# Nanobody design against a Nitrososphaerota plasmid stabilization protein

The target is a plasmid stabilization system protein from Nitrososphaerota, possibly a single domain of it.

Target sequence: MDVVGDKRDFNPVYEGLSDGPIKNVVKEIIKALKDDSIVGEHIRRNQIPQYYIQRHNIQILYRVALPQQWRLIYTFHTFNEGEKPKALLLELMNHDKYNKRFGYFKKASS

Starting nanobody (VHH) sequence: QVQLVESGGGLVQVGGSLRLSCVVSGSTLNAYLMGWYRQAPGKRREMVADITLFGTTDYAGSVKGRFTISRDNAKKTSYLQMNNVKPEDTGVYYCRLAEDPDYWGQGTQVTVSS

Folding the sequences together gives this model.
């Protein structure tokens, strides 16, 4: 399937990575998606952060653990009626940003 | 309920070899990323090796060329082949299944002696 990166949360982060294990694994995942292989964990609809629903109007989310506790978030989307769905790479992030996005670590309120 | 069970730890002489195994039970999923971490007394737990579902590996610089990670996806098992061990390799070795939340084994002790 075609693979498209989000211009805000994926493309700049990916292009800003130096050569290394995170970038190599993201390339592997892109190749797998282009070969119609689904990878990673399907996130249950009630566990999808509102950020992605509001920004992308999606109901399906996948998460892939990467080296150094990074995460790739992606979905499938049909841009035009009757076309094959595309993989949309939504966000590439480090461990701290991932925990904040998914709400797994909340600061104690003051 | 996901469980990770490490085996193969023990006493090994400097320059020797040891093979660690980690079996995942209680899950029908193959995690994309599996790994091995270690912790020496008084130190933070550190990454040793990672392996993806498709066999792409990454190693800590201190073990590169000496350790080899592999996985058998049908058995839901990862392996760490430790060769030419050094005293600095002493510690508790944990296997990791990179899910959400991350799953960790209880650890297996590796002690390198001269």
């Amino acid at each position: 399937m075609d693979v498209v990166g989000d211009k805000r949360d994926f493309n700049p982060v990916y292009e800003g990575l130096s050569d290394g294990p995170i970038k190599n694994v993201v390339k592997e995942i892109i190749k797998a998606l282009k070969d119609d292989s689904i990878v990673g964990e399907h996130i249950r609809r009630n566990q999808i952060p509102q950020y992605y629903i509001q920004r992308h109007n999606i109901q399906i989310l996948y998460r892939v653990a990467l080296p150094q506790q990074w995460r790739l978030i992606y979905t499938f989307h049909t841009f035009n009626e009757g076309e094959k769905p595309k993989a949309l790479l939504l966000e590439l992030m480090n461990h701290d940003k991932y925990n904040k996005r998914f709400g797994y670590f909340k600061k104690a309120s003051s | 309920q996901v469980q990770l069970v490490e085996s193969g730890g023990g006493l090994v002489q400097v320059g020797g070899s040891l093979r660690l195994s980690c079996v995942v039970s209680g899950s029908t999923l193959n995690a994309y990323l599996m790994g091995w971490y270690r912790q020496a007394p008084g130190k933070r737990r550190e990454m040793v090796a990672d392996i993806t579902l498709f066999g792409t590996t990454d190693y800590a610089g201190s073990v590169k060329g000496r350790f080899t990670i592999s996985r058998d996806n049908a058995k839901k098992t990862s392996y760490l082949q430790m060769n030419n061990v050094k005293p600095e390799d002493t510690g508790v070795y944990y296997c990791r299944l990179a899910e959400d939340p991350d799953y960790w084994g209880q650890g297996t002790q590796v002690t390198v002696s001269s």

The site on the target spanned helices (Pro21, Val25, Glu28, Ile29, Ala32, His95, Tyr98), strands (Arg63 to Pro67, Gln69, Arg71) and loops (Val39 to Glu41, Tyr104). Numbering is sequential along each chain, with no antibody scheme, and all mutations refer to the nanobody. None of these binders was made or assayed; every structure and outcome was computed.

The starting design served as the first lead.

## 1. R96S

R96S ranked far lower than the starting design. Arg96, in CDR3, had only grazed the target's Gln69, yet with serine there the nanobody could not be placed reliably. So marginal a contact does not explain the loss.

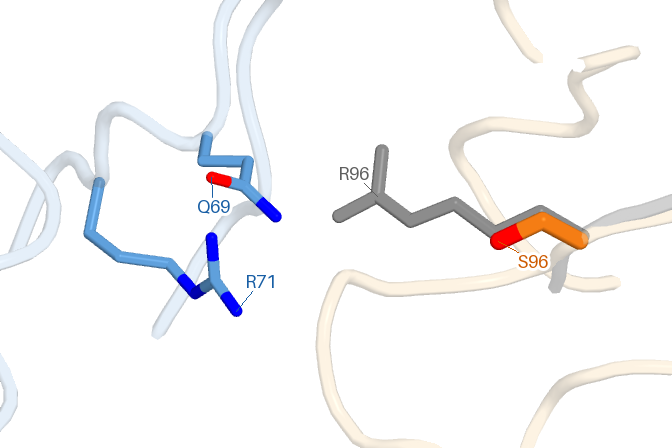
R96S overlaid on the earlier pose near target Gln69 and Arg71, with the old side chain gray, the new one orange and target residues blue. These views use one predicted model apiece and draw its polar contacts as dashes; the text counts only contacts that most of the models share.

## 2. Y32W

The calculation strongly disfavored Y32W. In CDR1, Tyr32 had rested against the target's Val25, Ile29, Val39 and Val64 while hydrogen bonding to its Glu28. The mutant had no dependable pose. Tryptophan is bulkier and lacks the hydroxyl, so it may have suited neither the hydrophobic patch nor the neighboring acid.

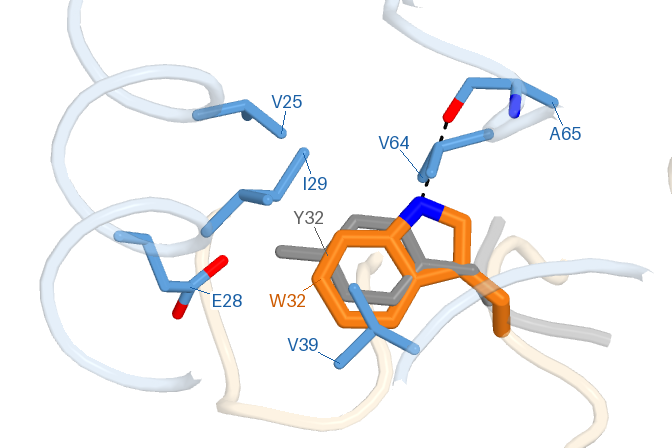
Y32W with target Val25, Glu28, Ile29, Val39 and Val64.

## 3. L33F

With L33F, predicted binding was sharply reduced. Leu33 of CDR1 had packed against the target's Leu66 and Pro67, and phenylalanine left the binding mode uncertain. A flat, rigid ring may fit that surface less well than a branched aliphatic chain.

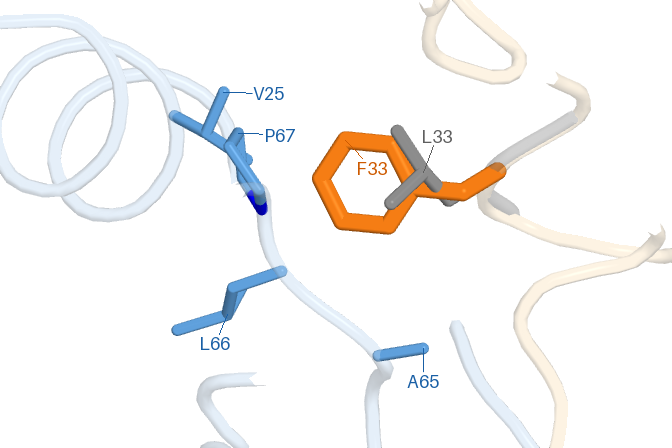
L33F overlaid on the earlier pose, beside target Ala65, Leu66 and Pro67.

## 4. D100F

D100F was expected to be a much weaker binder. Asp100, in CDR3, had lain against the target's Arg63, Tyr98 and Tyr104, forming a salt bridge with Arg63 and a hydrogen bond with Tyr98. No credible complex emerged with phenylalanine, plausibly because a large nonpolar ring was ill suited to these polar partners.

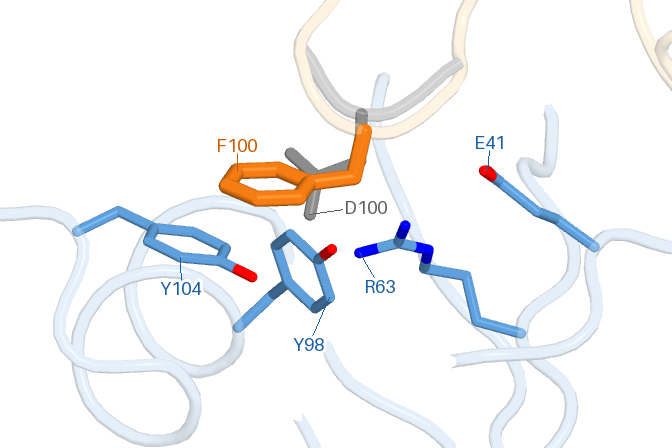
D100F with target Glu41, Arg63, Tyr98 and Tyr104.

## 5. T52I/D58S/A98F

The modelled interface deteriorated badly with T52I/D58S/A98F. In CDR2, Thr52 had touched the target's Val25 and hydrogen bonded to its Glu28, while Asp58 had met its Pro21. The nanobody's Ala98, in CDR3, had just brushed target Ala65. This candidate removed a hydroxyl, a charge and free space at once, and its unsettled pose could not be blamed on any single mutation.

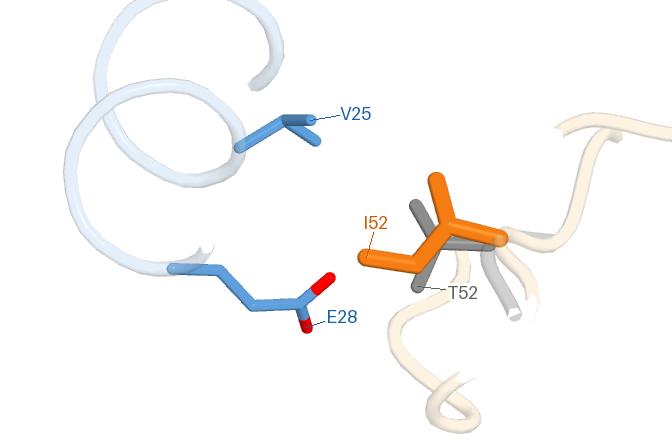
T52I overlaid on the earlier pose, near target Val25 and Glu28.

## 6. Y32V

Y32V ranked lower than the current lead, and its placement was uncertain. Valine kept the nanobody's position 32 hydrophobic, but was probably too short to cover the patch around target Ile29 and Val64. Its side chain also could not hydrogen bond to Glu28.

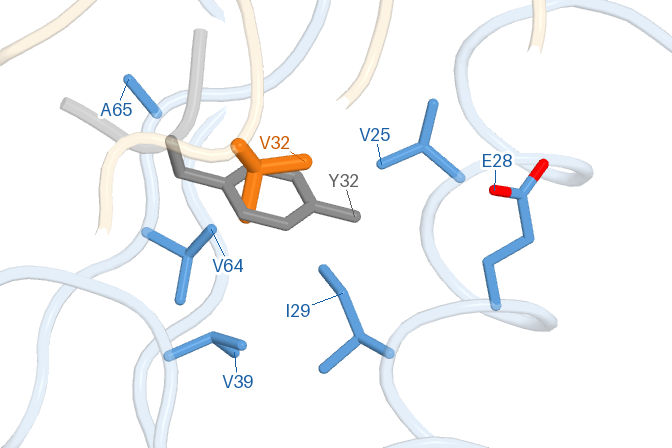
Y32V with target Val25, Glu28, Ile29, Val39 and Val64.

## 7. L33M

Predicted binding was reduced by L33M. Methionine is close to leucine in size and hydrophobicity, yet it gave no reliable pose against the target's Leu66 and Pro67. Together with the phenylalanine result, this suggested that leucine's branched shape mattered there.

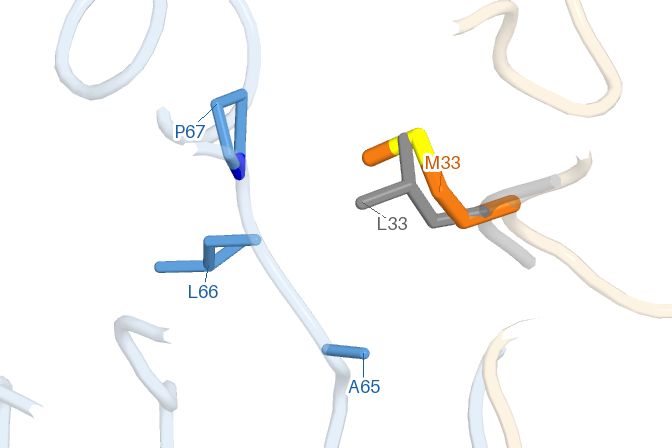
L33M beside target Ala65, Leu66 and Pro67.

## 8. Y32L

Y32L was heavily disfavored by the calculation, which found no convincing pose. Leucine reaches further than valine but likewise lacks a ring and a hydroxyl. With larger and smaller replacements all losing, this part of the target appeared to need tyrosine's combination of flat packing surface and hydrogen bond donor.

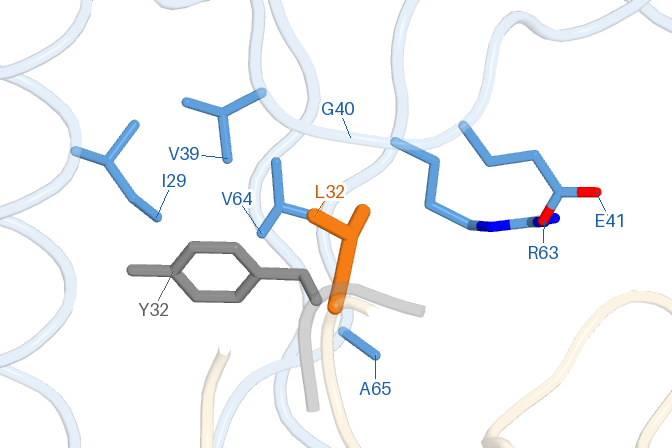
Y32L with target Ile29, Val39, Glu41, Arg63 and Val64.

## 9. Y32S/F54H/D100Y

Y32S/F54H/D100Y ranked far below the current lead. It removed the Tyr32 ring from CDR1 and the Asp100 charge from CDR3. It also put a more polar ring in place of CDR2's Phe54, which had packed against the target's Glu28, Ala32 and Val39. The complex was poorly defined, and the three effects could not be separated.

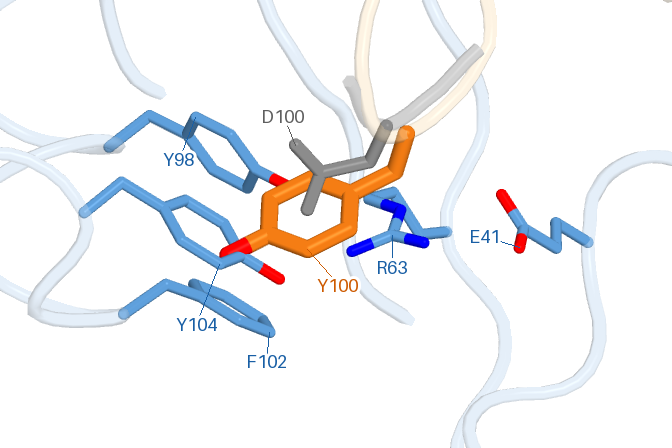
D100Y overlaid on the earlier pose, among target Glu41, Arg63, Tyr98, Phe102 and Tyr104.

## 10. E99R

E99R was expected to be a stronger binder. Glu99, in CDR3, had sat close to the target's Glu41, pairing two negative charges. Arginine packed against Glu41 and formed a salt bridge with it, so the gain probably came from turning repulsion into attraction. This candidate became the current lead.

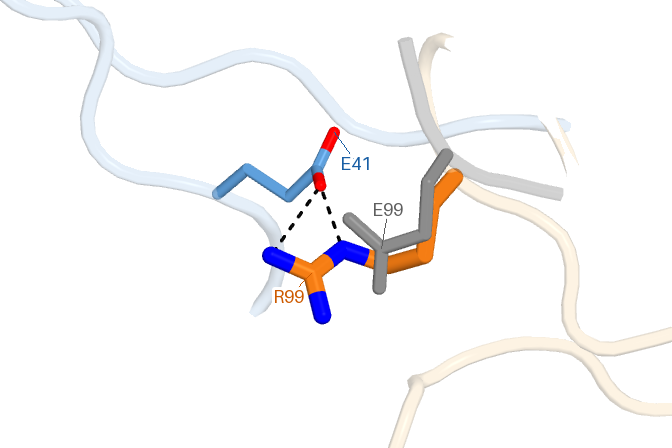
E99R next to target Glu41.

## 11. D100Y

Added to the E99R lead, D100Y greatly reduced predicted binding. In that lead, Asp100 had made salt bridges with the target's Arg63 and Arg71 and a hydrogen bond with its Tyr98, though it also lay near the like-charged Glu41. Tyrosine removed that repulsion but yielded no trustworthy pose. As with phenylalanine, added bulk or lost charge was the likely cause.

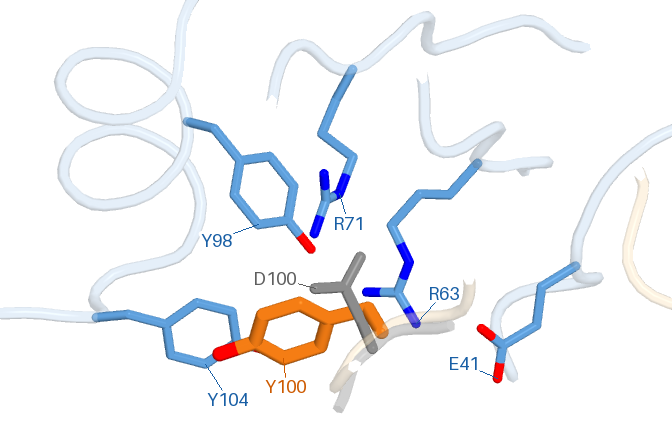
D100Y with target Glu41, Arg63, Arg71, Tyr98 and Tyr104.

## 12. D58I

The modelled interface improved with D58I. Asp58 had offered a charged side chain to the target's nonpolar Pro21. Isoleucine kept that contact and also reached Pro67, and a hydrophobic group probably suited the proline rings better. The current lead now carried D58I/E99R.

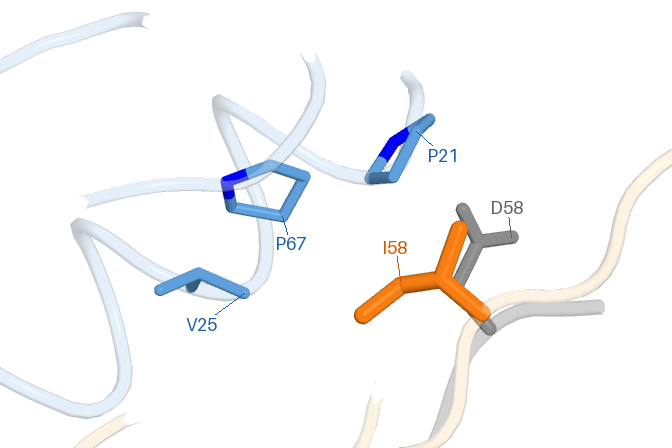
D58I with target Pro21, Val25 and Pro67.

## 13. R96S

On the D58I/E99R lead, R96S again ranked far lower. Neither arginine nor serine made a persistent contact with the target, so direct interactions did not account for the result. An indirect effect on the shape of CDR3 was possible.

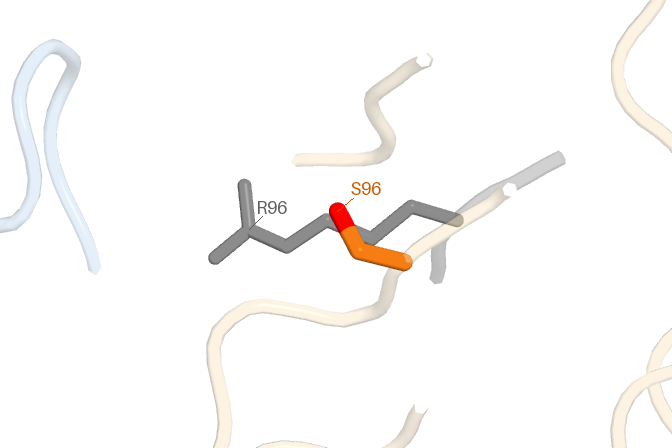
R96S, with no target residue near enough to be drawn.

## 14. Y32W/L33V/R99K

Y32W/L33V/R99K was expected to bind much more weakly than the current lead. It altered the nanobody's Tyr32, shortened the side chain facing target Leu66 and Pro67, and changed the cation paired with target Glu41. No reliable complex resulted. Y32W had already been costly alone, so this candidate said little about valine or lysine.

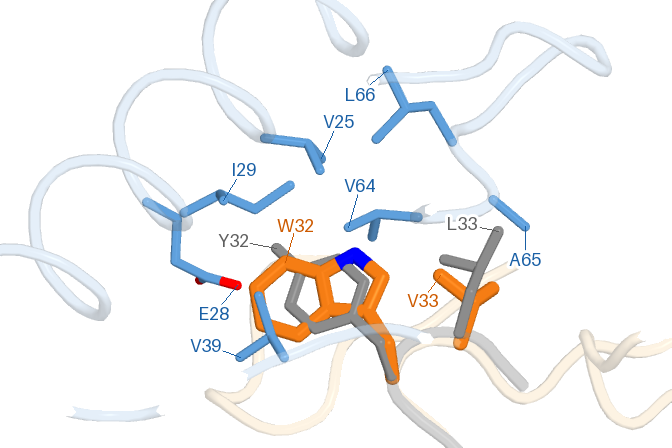
Y32W/L33V overlaid on the earlier pose, with target Val25, Glu28, Ile29, Val39, Val64 and Leu66.

## 15. F54L/R96S/P101Q

The calculation favored F54L/R96S/P101Q, which became the current lead. Leu54 kept phenylalanine's contact with the target's Glu28 but lost those with its Ala32 and Val39. Ser96 made no lasting contact. In CDR3, Gln101 packed against target Tyr104, whereas proline had not steadily touched the target.

Other contacts shifted too. The nanobody's Arg99 and Asp100 gained backbone hydrogen bonds with target Arg71 and Tyr98, respectively, and its Asp102 gained a hydrogen bond to Gln69. Meanwhile, Tyr32 lost touch with target Val25, and Asp100 gave up its packing and salt bridge with Arg63.

Replacing the rigid proline may have let CDR3 settle differently, which could explain why R96S was tolerated here after two large losses alone. No single mutation could be credited, however.

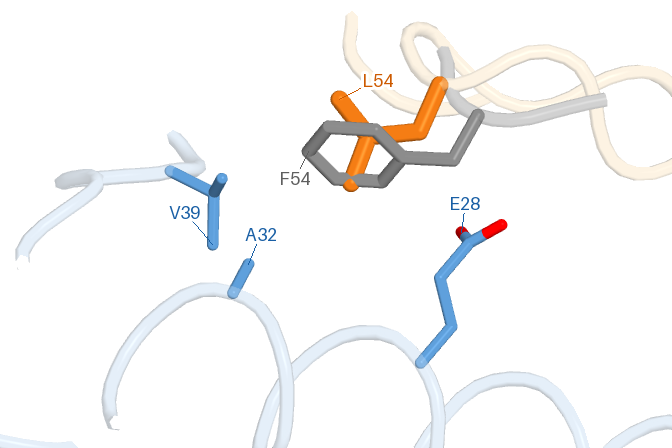
F54L with target Glu28, Ala32 and Val39.

## 16. T52I

Predicted binding fell steeply with T52I, and the pose became uncertain. Thr52 had packed against the target's Val25 and hydrogen bonded to its Glu28. Isoleucine is also branched but is larger and has no hydroxyl, so it probably crowded the acid while depriving it of a partner. The same mutation may have contributed to the loss in candidate 5.

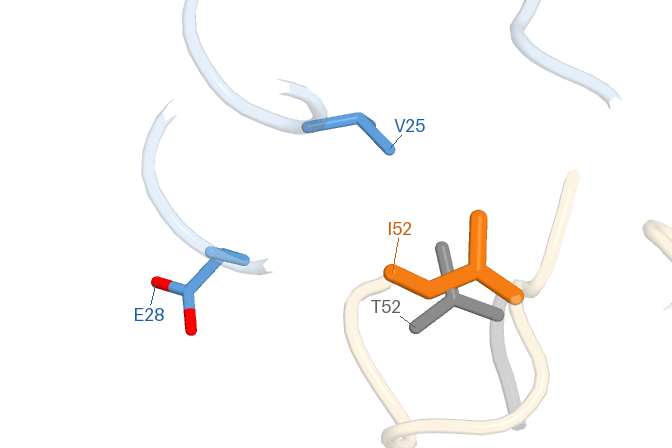
T52I near target Val25 and Glu28.

## The final design and what the target favors

The best design overall was candidate 15, carrying F54L/D58I/R96S/E99R/P101Q. It ranked far higher than the starting design, and its interface was predicted with confidence.

Final sequence: QVQLVESGGGLVQVGGSLRLSCVVSGSTLNAYLMGWYRQAPGKRREMVADITLLGTTIYAGSVKGRFTISRDNAKKTSYLQMNNVKPEDTGVYYCSLARDQDYWGQGTQVTVSS

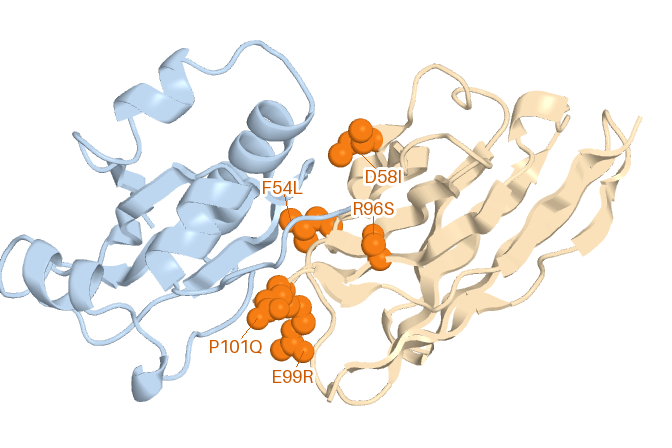
The whole final complex, with the target pale blue, the nanobody pale orange and side chains that differ from the start as orange spheres.

The predictions favored hydroxyl-bearing side chains around the target's Glu28, which hydrogen bonded to the nanobody's Tyr32, Thr52 and Thr56. Tyr32 also covered target Ile29, Val39 and Val64, and no replacement matched it. Branched aliphatic residues suited the nearby nonpolar surface, with Leu33 on target Ala65, Leu66 and Pro67, and Ile58 on Pro21. The nanobody's position 54 did not need a ring in the final combination.

In CDR3, the predictions favored charged and polar residues: Arg99 opposite target Glu41, Gln101 against Tyr104, and Asp102 hydrogen bonding to Gln69 and forming a salt bridge with Arg71. Aspartate remained the preferred residue at nanobody position 100 over the aromatics tried, although its salt bridge with Arg63 proved dispensable and it stayed close to Glu41.

On the nanobody, the predictions argued against replacing Tyr32 or Leu33, and against isoleucine at 52, an acid at 58 or 99, and an aromatic ring at 100. They supported Ser96 only in the company of Leu54 and Gln101.